Editing an antibody Fv against an FeS cluster biogenesis domain-containing protein

The surface that the antibody covered on its target, an FeS cluster biogenesis domain-containing protein, was a short helical stretch of charged and hydrophobic side chains, bordered by strands and loops. None of these binders was made or assayed; all structures and binding effects were computed.

Target sequence: MQIIFSQAASDRIKPYLEDGEKKLKLLHDTEDCGCVVSGVPALQLINEPSVDDKLAHGESFDYYYEPRHEIYYEPQLKIDFDAKKSSFSLKSDSQIYTLHLRFLTKGSAQ

Starting Fv: VH: QITLKESGPTLVKPTQTLTLTCTVSGFSLADNIINWIRQPPGKALEWLGVIYTAGDTDYNAAFMSRLTITKDNSKNQVVLTMNNMDPVDTATYYCARIAKPEGLGFGMYWGQGTLVTVSS VL: DIQMTQSPSSLSASVGDRVTITCKASQDVSRYLAWYQQKPGKAPKLLIYDATKRETGVPDRFSGSGYGTDFTFTISSLQPEDIATYFCQQLGKLPFTFGQGTKLEIK

Co-folded model of the target and the binder:
């Protein structure tokens, strides 16, 4: 799985990664109340990867993902940022996953 | 066209190690997820495990101590190794590709399967 | 593990009948459900994915519905070539689990 970040998306994310303490993860959130639910994609800042996280080398950023969630996504994904709406999007060449991709920056200003 | 074909021994003695090879064509293992499933005669299908595009694996906990799934993308091969075979492991073994028609949809495209009998 | 309970275990119907098969998941699997046809001595064939979507080349008489835990597979007008075992599979959570199957016979 490969993620391509647009210049607008990269410019918005890069400040959060510059100190080297935070890492970027594509989260597929399947947990709610301990039940199996439809996954919702999000970008997440993490301090340390878990044993389930795999490092991927992107063109703009390295990022983490869980291989077991790969089944829900196409091989190549695109993340863009719409400055007018202050919103990230996740797409492929064939579909829109979301126009409102959350950026989870726990302990940081949004 | 897209095919998966399982090959290996059809008869294995108890305690021996089973090695099955899934040979694929019409698609790239580098971009596709492969599962192993078995069907004991007259019984329900049992999912054994999966190998993801980057080579990471997950196994059914009931079989995890005995299973290894590996692949060689250049040879178009996925290999199942199952240790310490028992007569209850007699089944038809399938490899299957995750099918993703137009992105979000998925199911499995199956190989023809191979019957493995475990007996003295 | 998510248990898939399929009903009925077997059924006999006439050509032209509407046939309905159900699967119930012990936990929510969202839309991640597939239906397969398996003819004797053959590999399973994908009919329905994402609970409701027909695979390419699958006749219009086959359909699926449901979301979450309760799923239905329907053959709107049974044909002679539809003799097979049908089963569901959930793909929402590992391990991926299967219904026990429904053996369909034609009177």
């Amino acid at each position: 799985m490969q993620i391509i970040f647009s210049q607008a998306a990269s410019d918005r994310i890069k400040p959060y990664l510059e100190d080297g303490e935070k890492k970027l993860k594509l989260l597929h959130d399947t947990e709610d109340c301990g039940c199996v639910v439809s996954g919702v994609p999000a970008l997440q800042l993490i301090n340390e990867p878990s044993v389930d996280d795999k490092l991927a080398h992107g063109e703009s950023f390295d990022y983490y993902y869980e291989p077991r969630h790969e089944i829900y996504y196409e091989p190549q994904l695109k993340i863009d940022f719409d400055a007018k709406k202050s919103s990230f999007s996740l797409k492929s060449d064939s579909q829109i996953y979301t126009l409102h991709l959350r950026f989870l920056t726990k302990g940081s200003a949004q | 066209q897209i095919t998966l074909k399982e090959s290996g021994p059809t008869l294995v003695k108890p305690t021996q190690t089973l090695t099955l090879t899934c040979t694929v064509s019409g698609f790239s293992l580098a971009d596709n997820i492969i599962n192993w499933i078995r069907q004991p005669p007259g019984k329900a299908l049992e999912w054994l495990g999966v190998i993801y595009t980057a080579g990471d694996t997950d196994y059914n906990a009931a079989f995890m101590s005995r299973l290894t799934i590996t692949k060689d993308n250049s040879k178009n091969q996925v290999v199942l190794t199952m240790n310490n075979m028992d007569p209850v492991d007699t089944a038809t073994y399938y490899c299957a590709r995750i099918a993703k028609p137009e992105g979000l949809g998925f199911g499995m495209y199956w190989g023809q399967g191979t019957l493995v009998t475990v007996s003295s | 593990d998510i248990q898939m309970t399929q009903s009925p275990s077997s059924l006999s119907a006439s050509v032209g009948d509407r046939v309905t098969i159900t699967c119930k998941a012990s936990q929510d699997v969202s839309r991640y459900l597939a239906w397969y046809q398996q003819k004797p001595g053959k590999a399973p064939k994908l009919l329905i994915y994402d609970a409701t979507k027909r695979e390419t080349g699958v006749p219009d008489r086959f359909s699926g519905s449901g979301y979450g835990t309760d799923f239905t597979f329907t053959i709107s007008s049974l044909q002679p070539e539809d003799i097979a075992t049908y089963f569901c599979q959930q793909l929402g959570k590992l391990p991926f689990t299967f219904g026990q199957g429904t053996k369909l016979e034609i009177k």

Binder residues are labelled HC (heavy chain) or LC (light chain) and numbered sequentially along each chain, without an antibody numbering scheme. Each candidate was made from, and compared with, the incumbent, meaning the best design so far.

1. The predicted effect of HC K100E on binding was strongly unfavorable. In CDR-H3, the lysine had lain against target I71 and hydrogen-bonded to the backbone of target E70, I71 and Y73. The candidate could not be placed reliably on the target. Glutamate cannot donate those bonds, and its negative charge probably suited this acidic neighborhood poorly. The starting design remained the incumbent.

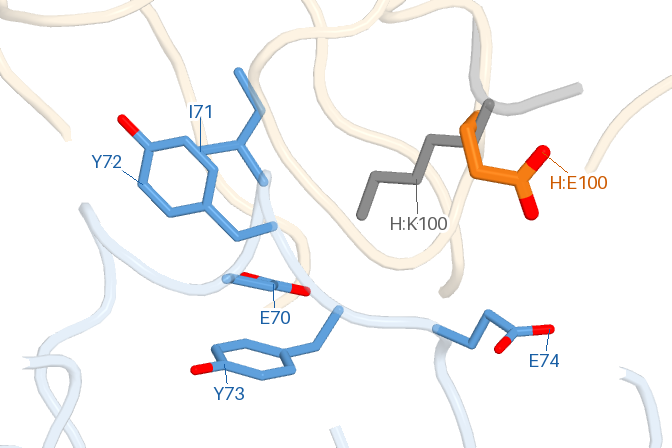
HC K100E is overlaid on the incumbent's pose near target E70 to E74, with the old side chain gray, the new one orange and target residues blue. The close-ups each come from a single predicted structure, whose polar contacts are dashed; the discussion ignores those that don't recur across predictions.

2. Compared with the incumbent, the candidate carrying HC G103H/LC Y32S showed a large loss of predicted affinity and was dropped. The CDR-H3 glycine had grazed target E74 and Q95, while the CDR-L1 tyrosine had rested on target Y72. No dependable complex emerged afterward. Histidine may have crowded the loop, or serine may have left a gap, but the pairing did not separate these possibilities.

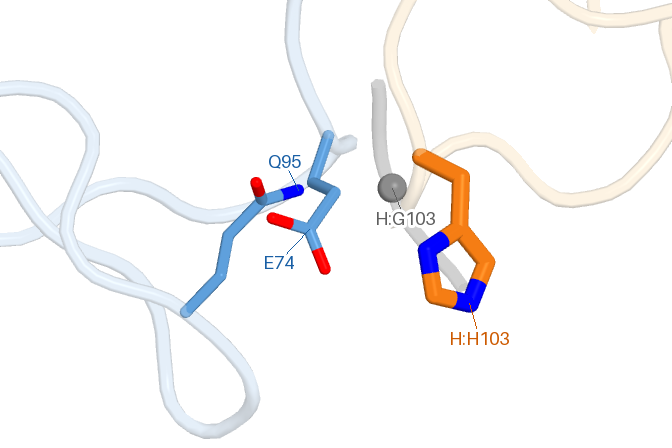
HC G103H is shown with target E74 and Q95.

3. With HC I98Q, the modelled binder appeared to hold the target far less tightly. This CDR-H3 isoleucine had joined HC I33, HC F106 and LC F96 in a hydrophobic cluster around target I71. With glutamine, the binding geometry became uncertain, plausibly because burying an amide without hydrogen-bond partners is costly. Isoleucine stayed.

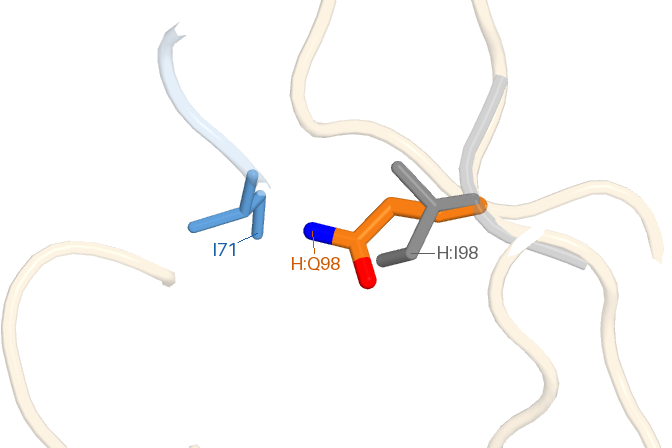
HC I98Q is overlaid on the incumbent's pose beside target I71.

4. Consider LC D28M/LC Y32I, both in CDR-L1. The pair left predicted binding about the same. The aspartate had only brushed target V37, and methionine found no lasting partner. Isoleucine kept the tyrosine's contact with target Y72 and added target S38. Elsewhere, HC K100 settled against target Y72 but lost its bond to the target E70 backbone, while HC I98 and HC L104 lost their packing against target I71 and Q95, respectively. Gains and losses may have cancelled, and neither edit was kept.

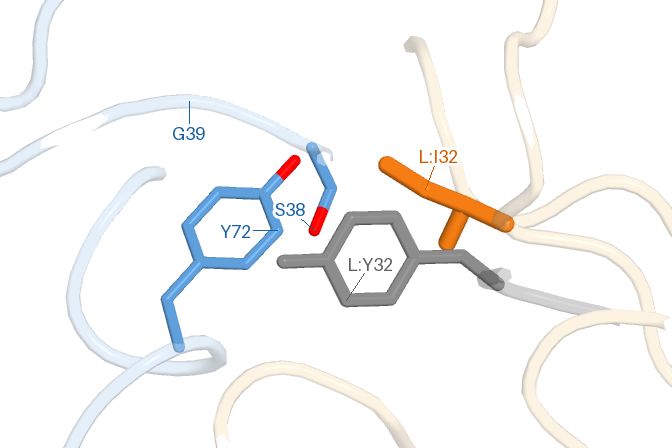
LC Y32I is shown with target S38, G39 and Y72.

5. For HC I98P/LC L94F, the model predicted severely impaired binding, so the incumbent stood. The isoleucine had contacted target I71, and the CDR-L3 leucine had just reached target R68; the placement of their replacements was unresolved. Proline could have distorted CDR-H3 and weakened the hydrophobic cluster, although the bulkier phenylalanine might also have contributed.

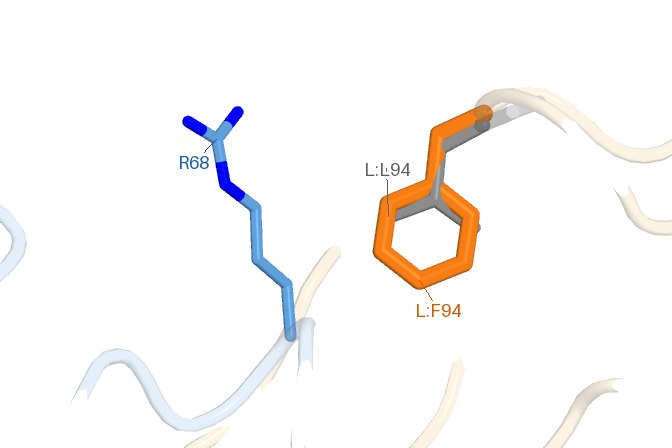
LC L94F is overlaid on the incumbent's pose beside target R68.

6. Predicted binding after HC D56Q/HC G103Q was much weaker, and both edits were discarded. The CDR-H2 aspartate had lain against target K54 and P67, forming a salt bridge with the lysine, and the glycine had skimmed target E74 and Q95. The candidate had no trustworthy bound arrangement. Losing the charge pair was one plausible cause, and adding a side chain at the glycine was another.

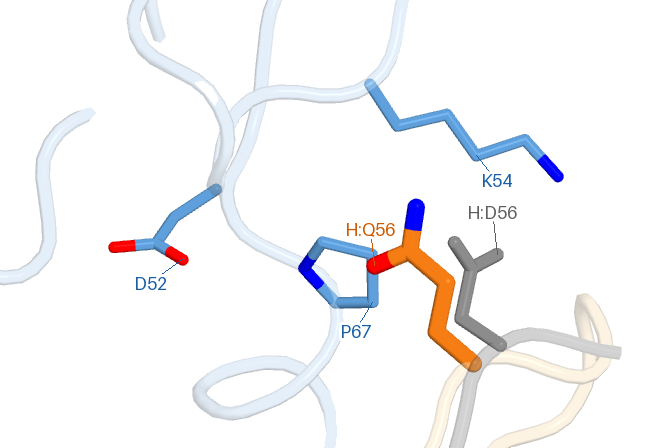
HC D56Q is shown with target D52, K54 and P67.

7. The computed effect of HC A54G/LC L94F on binding was highly unfavorable, and the pair was set aside. The CDR-H2 alanine had met target K54, while the leucine had lightly touched target R68. New contacts could not be assigned with confidence. Glycine may have removed useful packing and loosened the loop, but LC L94F, now shared by two poor candidates, was also suspect.

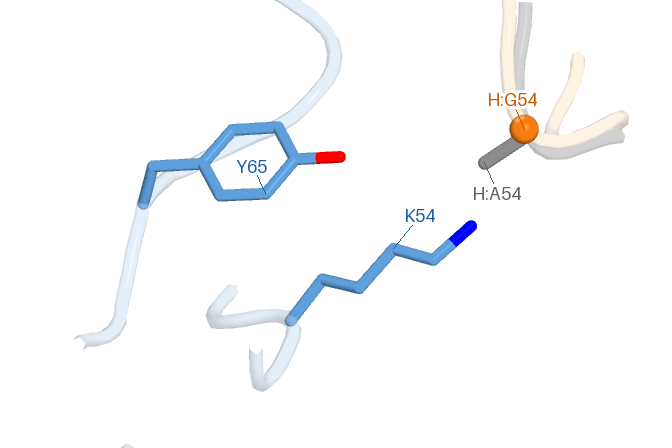
HC A54G is shown with target K54 and Y65.

8. Relative to the incumbent, HC Y52D/HC I98W brought a steep fall in predicted affinity and was not retained. The CDR-H2 tyrosine had covered target P67 and R68, and the isoleucine had adjoined target I71. No convincing binding mode remained. Aspartate removed a broad aromatic face and put negative charge near target E70, while tryptophan may have overfilled the cluster. Either could have accounted for the loss.

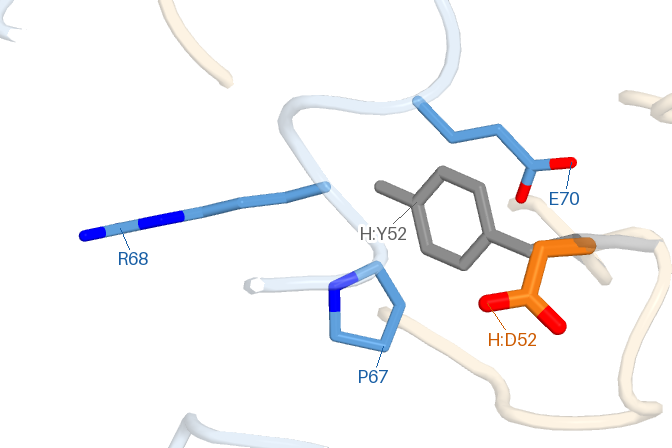
HC Y52D is overlaid on the incumbent's pose near target P67, R68 and E70.

9. With HC F106I, the binder was predicted to grip the target more tightly. Like the phenylalanine, this CDR-H3 isoleucine sat against target I71 and Y72. The differences lay nearby: HC K100 gained packing with target Y72 and LC Y32 with target G39, while HC L104 lost it with target Q95. A smaller hydrophobic side chain may have let its neighbors settle closer. This candidate became the incumbent.

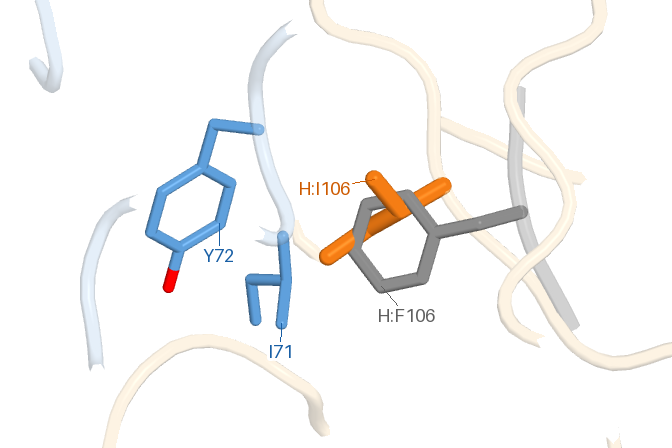
HC F106I is shown with target I71 and Y72.

10. Take HC D56E. It hurt predicted binding, so aspartate stayed. Glutamate preserved both the salt bridge to target K54 and the packing against target K54 and P67, but LC Y32 no longer lay against target G39. The extra methylene may have shifted the fit, though the local contacts did not explain the decline.

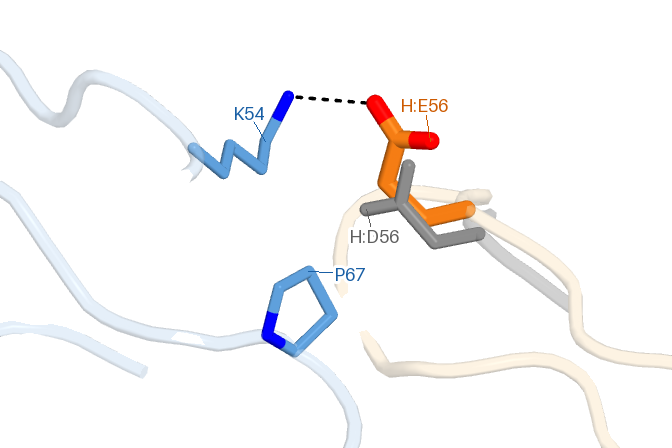
HC D56E is shown with target K54 and P67.

11. For LC S30Y/LC Y32T, the model gave essentially unaltered binding. Where serine had only skirted target V37, S38 and G39, the new tyrosine packed against target V37 and S38 and hydrogen-bonded to target D32 and the target T30 backbone. LC R31 and LC Y67 also engaged target V36. Threonine, however, gave up the old tyrosine's bonds to target H28 and the G39 backbone, along with its packing against target G39 and Y72. The LC L91 backbone also lost a bond to target Y72. The trade seemed even, and the incumbent stayed.

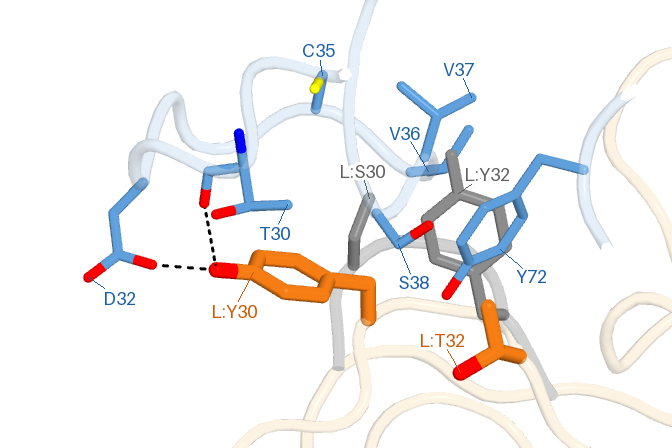
LC S30Y/LC Y32T is shown with target T30, D32, C35 to S38, and Y72.

12. Modelled binding after LC F96W was stronger, and the edit was carried forward. This CDR-L3 position met target I71 with either ring. HC L104 regained target Q95, while HC K100 and LC Y32 lost their packing with target Y72 and G39, respectively. The larger indole may have enclosed target I71 more fully, although the contacts alone did not establish that.

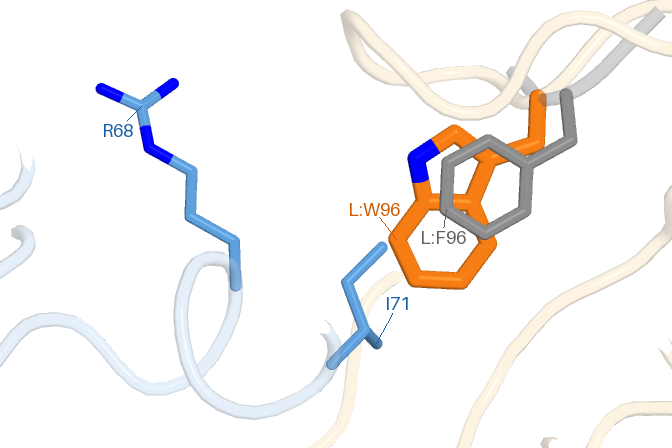
LC F96W is shown with target R68 and I71.

13. The predicted effect of HC P101G/HC I106V on binding was favorable. The proline had lacked a steady partner, and glycine only grazed target Q95; valine kept the isoleucine's contacts with target I71 and Y72. Around them, CDR-H3 rearranged: HC K100 exchanged a backbone bond with target Y73 for one with target Y72 and packed against that residue, as did HC L104 after leaving target Q95. A freer backbone, a smaller side chain or both may have allowed this. Both edits entered the incumbent.

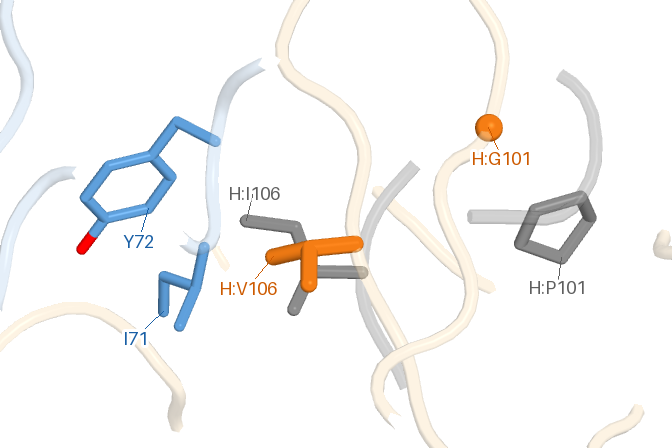
HC P101G/HC I106V is shown with target I71 and Y72.

14. Against the incumbent, the candidate with HC Y52R showed a large loss of computed affinity and was rejected. The tyrosine had spread across target P67, R68 and E70, whereas the arginine variant had no well-defined placement. Losing the flat ring probably mattered, and repulsion from target R68 may have added to the cost.

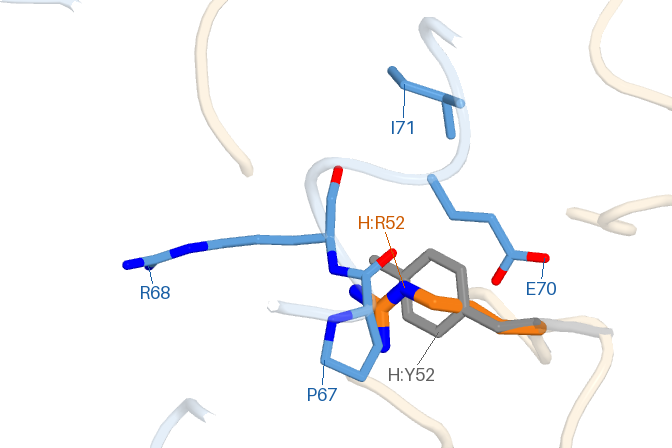
HC Y52R is overlaid on the incumbent's pose near target P67, R68, E70 and I71.

15. With HC D31F, the modelled binder appeared to bind about as tightly as before. The CDR-H1 aspartate had rested on target P75, and phenylalanine kept that contact while extending to target Q76. Extra hydrophobic surface at this edge seemed to offer little, and the edit was not adopted.

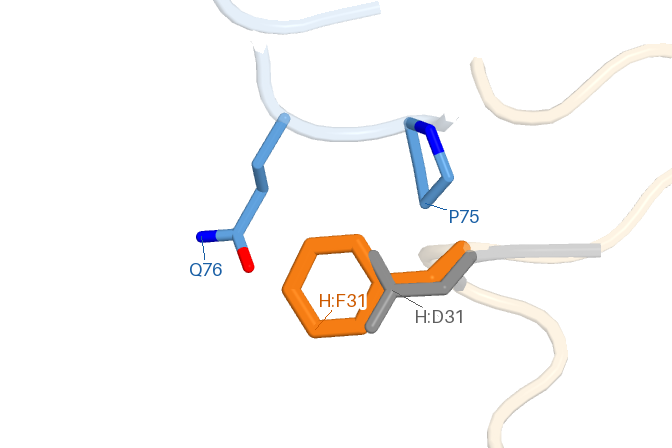
HC D31F is shown with target P75 and Q76.

16. Consider LC D28Y. It made no appreciable difference to predicted binding. The aspartate had no persistent target contact, and tyrosine merely brushed target S38. The position probably lay too far out to matter much, and the incumbent was retained.

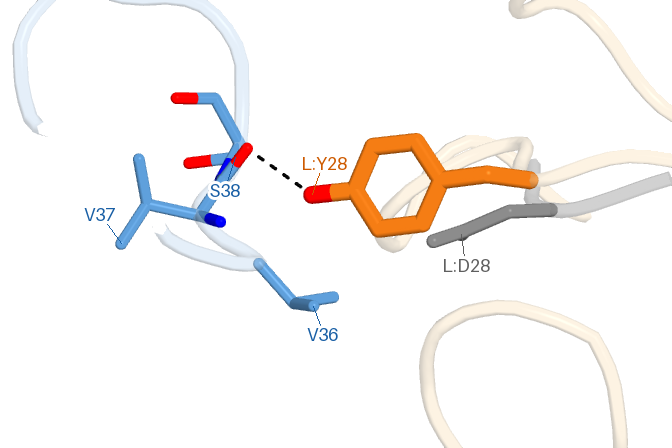
LC D28Y is shown with target V36, V37 and S38.

17. Predicted binding after LC Y32T alone was about the same, so tyrosine stayed. It had hydrogen-bonded to target H28 and leaned on target Y72, which threonine scarcely reached. Meanwhile, the HC G101 backbone gained a bond to target Q95, and HC Y52 lost its packing with target E70. The LC tyrosine's contacts were apparently dispensable or compensated elsewhere.

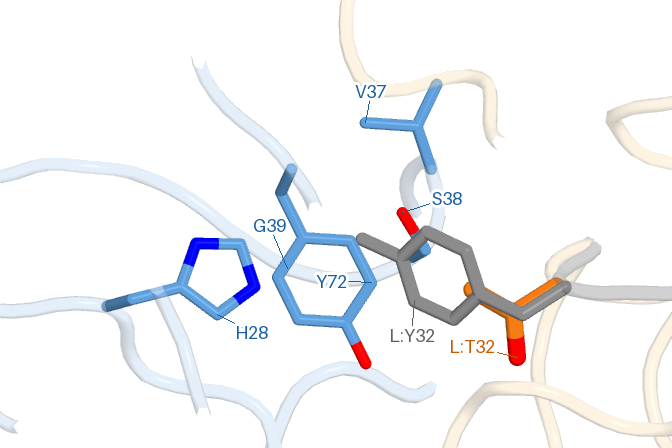
LC Y32T is shown with target H28, V37, S38, G39 and Y72.

The best design overall was candidate 13, which differed from the start by HC P101G/HC F106V/LC F96W. It was predicted to bind far better than the starting Fv, and its interface was modelled with confidence.

Final Fv: VH: QITLKESGPTLVKPTQTLTLTCTVSGFSLADNIINWIRQPPGKALEWLGVIYTAGDTDYNAAFMSRLTITKDNSKNQVVLTMNNMDPVDTATYYCARIAKGEGLGVGMYWGQGTLVTVSS VL: DIQMTQSPSSLSASVGDRVTITCKASQDVSRYLAWYQQKPGKAPKLLIYDATKRETGVPDRFSGSGYGTDFTFTISSLQPEDIATYFCQQLGKLPWTFGQGTKLEIK

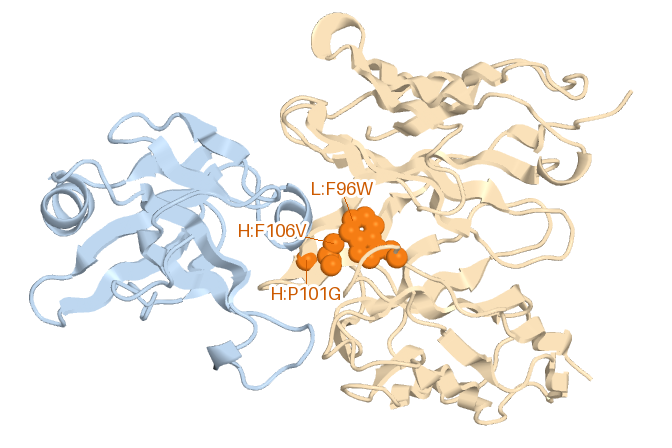
The whole final complex is shown with the target pale blue, the binder pale orange and the side chains that differ from the start as orange spheres.

The predictions favored a close hydrophobic fit around target I71 and Y72. Isoleucines at HC 33 and HC 98, a compact branched side chain at HC 106 and tryptophan at LC 96 surrounded target I71. Target Y72 met HC L104 and formed hydrogen bonds with the backbones of LC L91 and LC G92. Lysine at HC 100 supplied a donor to the target backbone, and glycine at HC 101 was favored in combination with valine at HC 106.

In CDR-H2, the preferred design kept an aromatic ring at HC 52 over target P67 and R68, threonine at HC 53 bonded to target E70, and the short acid aspartate at HC 56 paired with target K54.

The predictions argued against reversing the charge at HC 100, putting a polar side chain at HC 98, replacing the HC 52 ring with a charged group, or lengthening the acid at HC 56. Added bulk at HC 103 or LC 94 and glycine at HC 54 also warranted caution, though they appeared only in paired edits. At the rim, added contacts from HC 31 and CDR-L1 brought no net predicted benefit, so the fit around the target helix seemed to matter more than a wider footprint.